How does an antibody grip a surface where oily and charged side chains sit side by side? That is the problem posed by this site on the E3 ubiquitin-protein ligase Topors, from Percomorphaceae. Its loops and helix offer proline, leucine and tryptophan to cover, but also acids and bases that are costly to pull out of water without a partner.

Target sequence: MSAIKVALQHSPKGGRHKTSKAMSAEVSPDSKCPICLDVFHNMSYLDRCLHKFCFRCILEWSKNKPECPLCKQPFRSIYHINSIYH

Starting antibody Fv: VH: EVQLLESGGGVVQPGGSLRLSCAASGFTISDSRMNWVRQAPGRGLEWVSAILGNGGSTYYADSVKGRFTISRDNSKNTLYLQMNSLRAEDTAVYYCAKRQVYDSSGSGFNLSQYWGQGTLVTVSS VL: DIVMTQSPLSLPVTPGEPASISCRSSQSLLNSSGALLLDWYLQKPGQSPQLLIYLASNRASGVPDRFSGSGSGTDFTLKISRVEAEDVGVYYCMQGFHSLFTFGQGTRLEIK

Binder residues are marked HC (heavy chain) or LC (light chain), and unmarked residues belong to the target. Numbering runs sequentially along each chain. All structures here are computed, so every effect on binding is a prediction, not a measurement. Each mutant is built on, and compared with, the best design so far.

What happens with HC Arg99Ala and LC Leu55Gly?

Prediction: The mutant comes out far behind. HC Arg99 normally hydrogen-bonds to the Ile35 backbone and lies against Cys36 and Leu37, while LC Leu55 covers Pro34 and Leu70. Trimming both probably hollows out the interface, but the mutant cannot be placed reliably on the target.

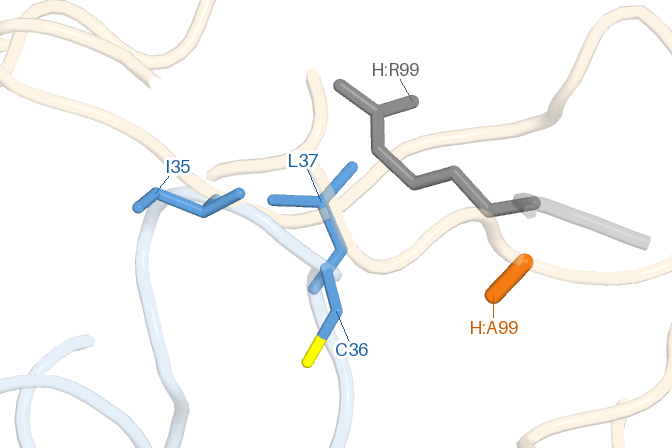
HC Arg99Ala near Ile35, Cys36 and Leu37, with the old side chain gray, the new one orange and the target blue. Here and below, any dashes link polar atoms that lie close in one sampled model; the text goes by what most predictions agree on, which may be fewer bonds.

How do HC Phe109Tyr and HC Leu111Tyr fare?

Prediction: Predicted affinity is much lower. In the starting design, HC Phe109 rests on Ile35, Glu60 and Trp61, and HC Leu111 grazes Ile35. Two larger, more polar side chains may crowd this patch, though no trustworthy model of the complex emerges.

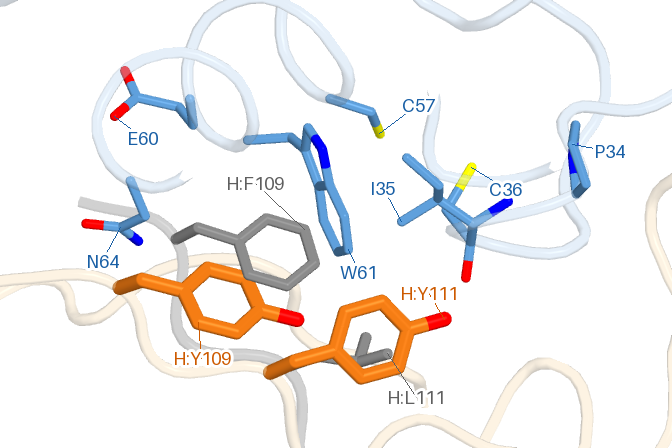
HC Phe109Tyr and HC Leu111Tyr near Ile35, Glu60 and Trp61.

What about HC Arg33Gly, HC Ser107Gly and LC Ser32Gly?

Prediction: This is a poorer predicted binder, with an uncertain position on the target. Glycine removes the HC Arg33 side chain that leans on Asp38 and the LC Ser32 hydroxyl that bonds to Asp30. Those losses may outweigh any relief of repulsion between HC Arg33 and Lys32. HC Ser107 has little contact to lose.

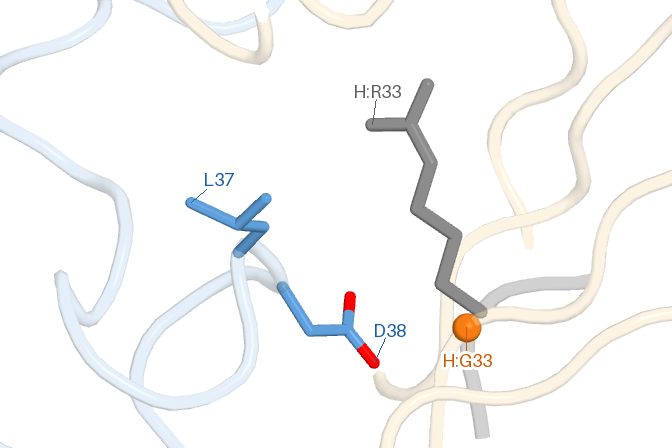
HC Arg33Gly beside Leu37 and Asp38.

What follows from HC Gly55Asp, HC Gly106Ser and LC Asn31Phe?

Prediction: The changes are predicted to impair binding. Beforehand, HC Gly106 bonds to Arg56 through its backbone, LC Asn31 brushes Pro29 and Asp30, and HC Gly55 has no lasting contact. Replacing glycines can strain a loop, but without a dependable structure the cause stays open.

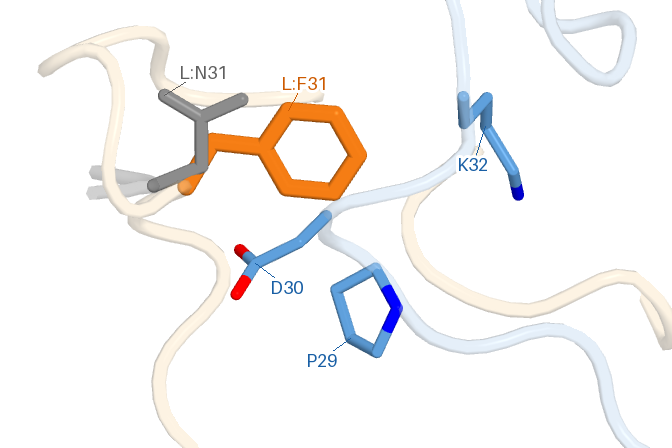
LC Asn31Phe near Pro29, Asp30 and Lys32.

Where do HC Arg33Thr and LC Tyr54His leave the design?

Prediction: It comes out behind. Threonine offers less reach toward Asp38 than arginine, and histidine is smaller and more polar than the framework tyrosine that sits against Trp61. Either could matter, as the new arrangement is unresolved.

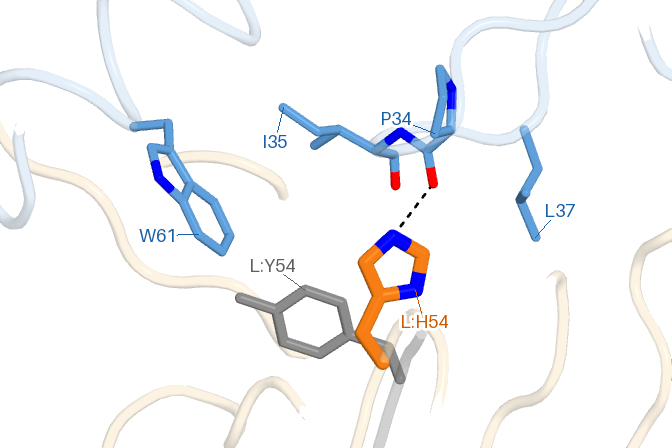
LC Tyr54His with Pro34, Ile35, Leu37 and Trp61.

What is the effect of HC Asp31Phe, HC Gly53Val and HC Phe109Arg?

Prediction: Predicted affinity is about the same. HC Val53 keeps the backbone bond to Asp38 and adds packing against Asp38 and His41. However, HC Arg109 gives up the old ring's contacts and only skims Asn64, while HC Phe31 hardly reaches Arg56. Gains and losses may cancel, and the starting design stays.

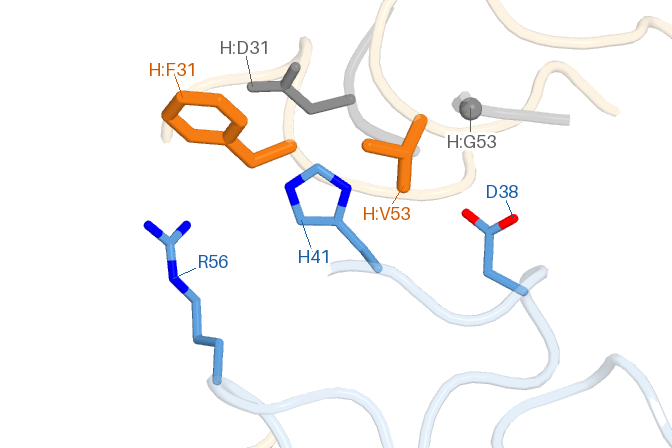
HC Gly53Val and HC Asp31Phe with Asp38, His41 and Arg56.

How does the site respond to LC Ala35Asp and LC Phe101Tyr?

Prediction: The mutant is a far poorer predicted binder. The original LC Ala35 sits on Leu70 and LC Phe101 on Leu37. Pressing a charge and a hydroxyl against leucines would plausibly cost hydration with little in return, though the modelled complex is too uncertain to confirm it.

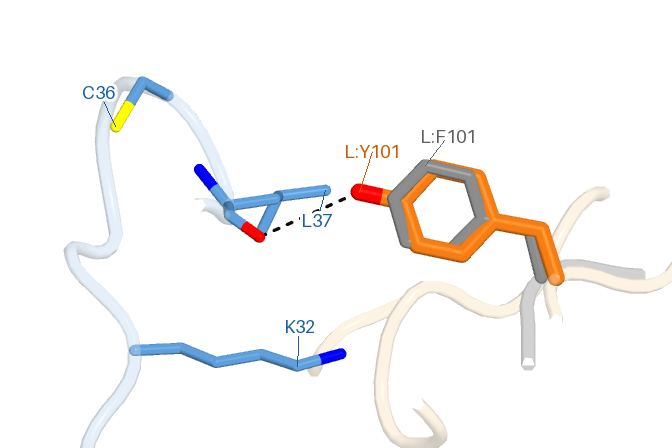
LC Phe101Tyr near Lys32, Cys36 and Leu37.

What do HC Ser32Asp, HC Asn54Ser and LC Ser33Asp do?

Prediction: They are predicted to improve binding. HC Ser32 only grazes Asp38, whereas HC Asp32 forms a salt bridge with Arg56. LC Asp33 retains the backbone bond to His51 and now packs against it too. These gains, with new hydrogen bonds from HC Tyr59 and LC Ser99 to the Ala25–Val27 stretch, seem to outweigh losing the HC Asn54 bond to His41. All three changes carry forward.

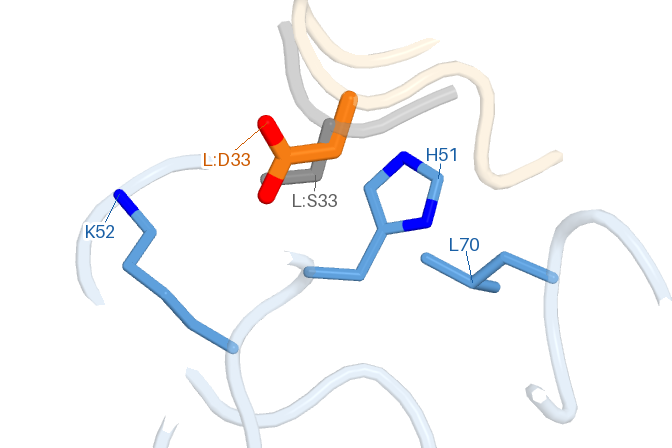
LC Ser33Asp beside His51, Lys52 and Leu70.

What comes of HC Arg33Pro and HC Leu52Val?

Prediction: Predicted affinity drops sharply, and no convincing complex forms in the model. HC Arg33 has been bonding to Asp38 through its backbone, and proline, rigid and lacking an amide hydrogen, could disrupt that. HC Leu52 makes only glancing contact with Val27, Asp38 and Val39, so the proline is the likelier suspect.

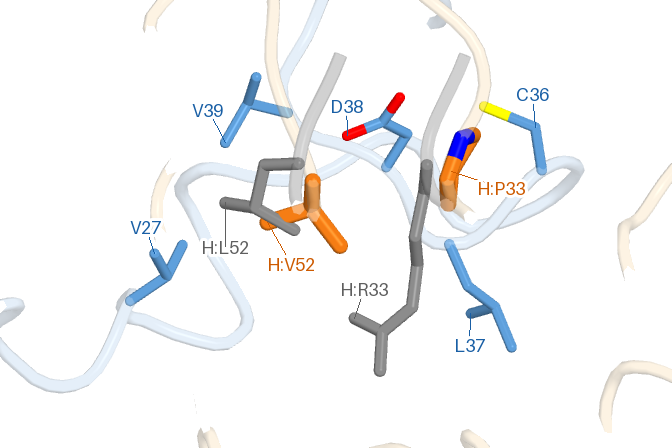
HC Arg33Pro and HC Leu52Val near Val27, Asp38 and Val39.

And LC Ala35Met with LC Asp39Ile?

Prediction: This pair falls well behind, leaving the binding geometry undefined. Both aspartate and methionine have now replaced LC Ala35 in losing mutants, hinting that space beside Leu70 is tight. But LC Asp39, though it only brushes Leu37, could be supporting its own loop.

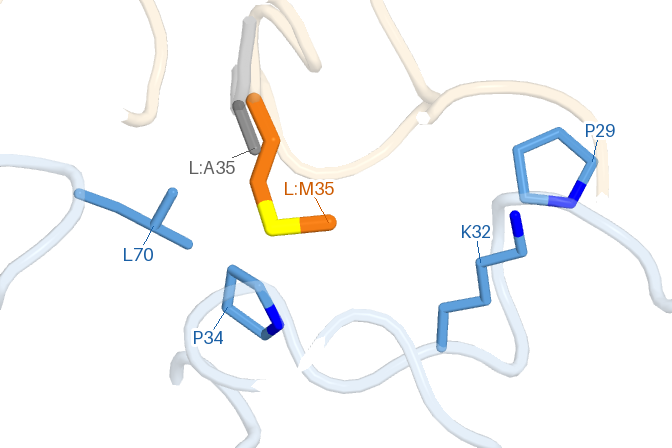
LC Ala35Met with Pro29, Lys32, Pro34 and Leu70.

How do HC Leu52Ser and HC Ser107Gly compare?

Prediction: The mutant comes out ahead, and both changes stay. Where leucine makes loose contact, HC Ser52 hydrogen-bonds to Asp38, a natural pairing of hydroxyl and carboxylate. HC Gly107 has no steady contact, so the serine offers the more visible explanation. Elsewhere, HC Tyr59 settles on Val27, while LC Ser99 loses its bonds to Glu26.

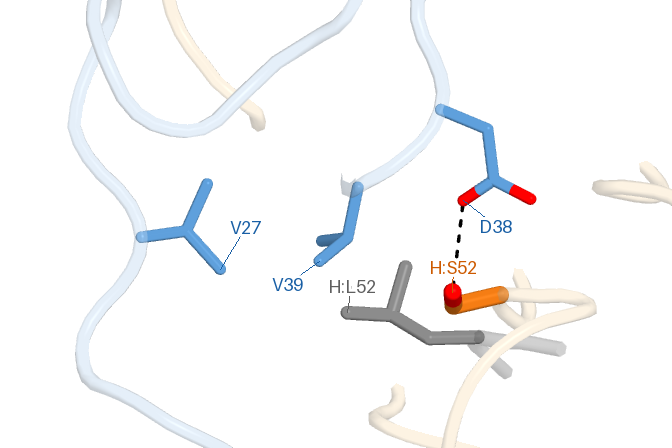
HC Leu52Ser beside Val27, Asp38 and Val39.

What results from HC Arg33Tyr and LC Leu37Phe?

Prediction: Predicted affinity is higher, making this the best design so far. Leucine at LC position 37 covers Pro34, but phenylalanine also reaches Lys32 and the target's own Leu37, probably filling this largely nonpolar patch better. HC Tyr33 still leans on Asp38, without the backbone bond. LC Asn31 also gains a bond to the Pro29 backbone, so the credit may be shared.

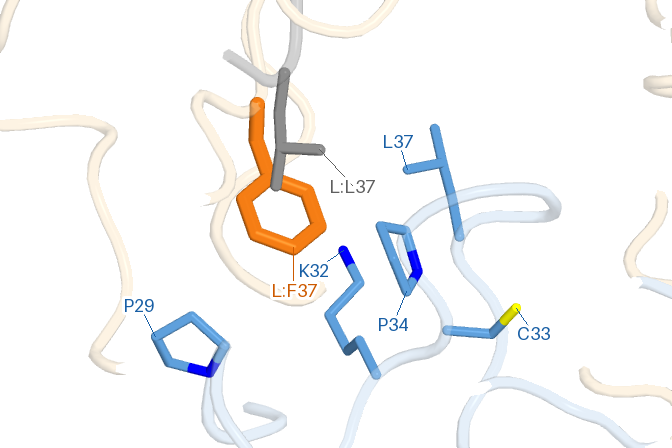
LC Leu37Phe among Pro29, Lys32, Pro34 and Leu37.

What happens with HC Arg99Gly, LC Tyr54Arg and LC Ser99Thr?

Prediction: They are predicted to impair binding severely, and the mutant has no reliable placement. It lacks the arginine spanning Ile35 to Leu37 and the ring against Trp61, both also replaced in earlier losing mutants. Adding a methyl to LC Ser99, which bonds to the Ala25 backbone, looks milder, but the effects cannot be separated.

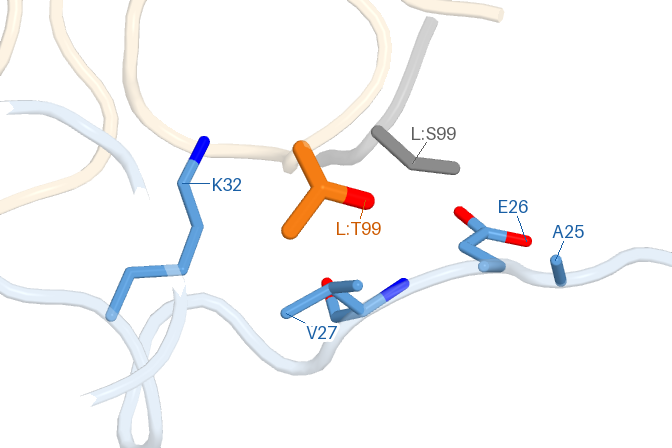
LC Ser99Thr near Ala25, Glu26 and Val27.

What about HC Ser54Phe and LC Phe97Tyr?

Prediction: Predicted binding is essentially unchanged, and neither is kept. HC Phe54 packs against His41, which serine only brushes, and LC Tyr97 covers Pro29 as phenylalanine does. The loss of a bond from LC His98 to the Val27 backbone may offset the added packing.

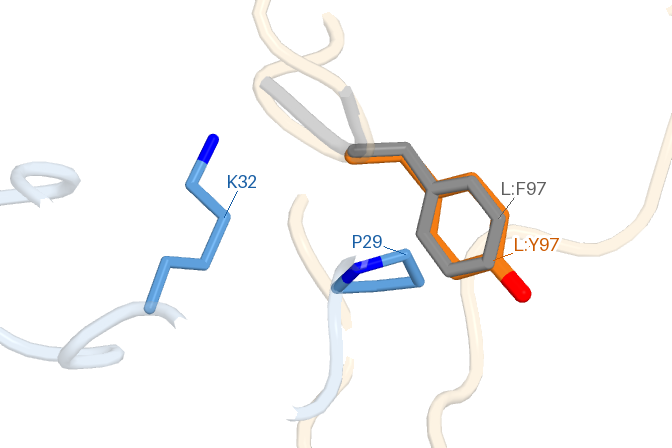
LC Phe97Tyr beside Pro29 and Lys32.

How do HC Tyr33Arg, HC Phe109Tyr and LC His98Gly fare?

Prediction: This is a better predicted binder, and all three carry forward. The restored HC Arg33 packs on Asp38. LC Gly98 sheds histidine's contacts with Glu26, Val27 and Pro29 but keeps the backbone bond to Lys32, while LC Ser99 gains a bond to the Val27 backbone and LC Ala35 meets Pro34. These trades do not clearly explain the gain. HC Phe109 is by now peripheral, and its replacement only grazes Lys65, which may be why tyrosine is tolerated here.

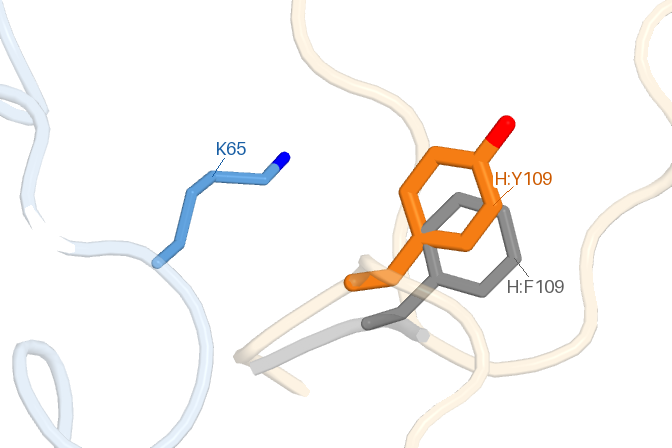
HC Phe109Tyr beside Lys65.

What do HC Gly53Ala and LC Phe97Tyr bring?

Prediction: The mutant finishes about level and is not adopted. HC Ala53 preserves the backbone bond to Asp38, and LC Tyr97 still covers Pro29. HC Asp31 gains packing on Arg56, perhaps balancing the lost bonds from LC position 97 to Lys32 and from HC Ser52 to Asp38.

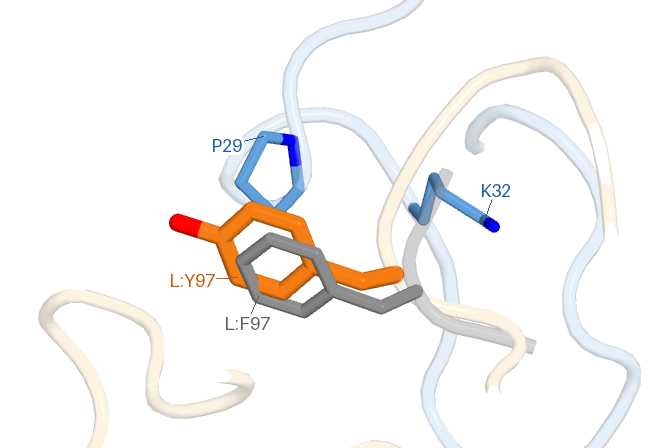
LC Phe97Tyr with Pro29 and Lys32.

The best design overall is a far better predicted binder than the start, with a confidently modelled interface. It carries HC Ser32Asp, HC Leu52Ser, HC Asn54Ser, HC Ser107Gly, HC Phe109Tyr, LC Ser33Asp, LC Leu37Phe and LC His98Gly.

Final sequence: VH: EVQLLESGGGVVQPGGSLRLSCAASGFTISDDRMNWVRQAPGRGLEWVSAISGSGGSTYYADSVKGRFTISRDNSKNTLYLQMNSLRAEDTAVYYCAKRQVYDSSGGGYNLSQYWGQGTLVTVSS VL: DIVMTQSPLSLPVTPGEPASISCRSSQSLLNSDGALFLDWYLQKPGQSPQLLIYLASNRASGVPDRFSGSGSGTDFTLKISRVEAEDVGVYYCMQGFGSLFTFGQGTRLEIK

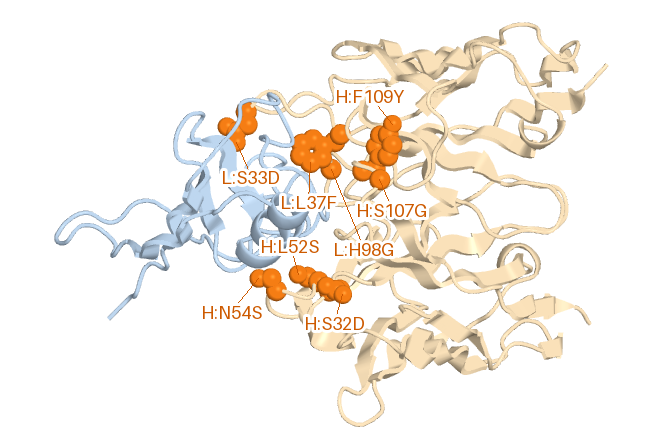
The whole final complex, target pale blue and binder pale orange, with side chains that differ from the start as orange spheres.

So what does this target want? Since the changes come in groups, any single preference is an inference. The predictions favor a snug cover over Pro34 to Leu37, supplied by the long HC Arg99, the aromatic LC Phe37 and LC Phe101, and LC Leu55. Nearby, they favor a small LC Ala35 against Leu70, with LC Tyr54 and HC Val101 against Trp61.

Around that core, they favor matched polar partners: HC Asp31 and HC Asp32 for Arg56, LC Asp33 for Lys52, and serines at HC 52 and LC 32 for Asp38 and Asp30. HC position 33 does best with a large side chain against Asp38, and LC positions 96 to 98 hold Lys32 through their backbone. The modelled results argue against shortening HC Arg99, replacing the LC Tyr54 ring, enlarging LC Ala35, or putting glycine, threonine or proline at HC 33.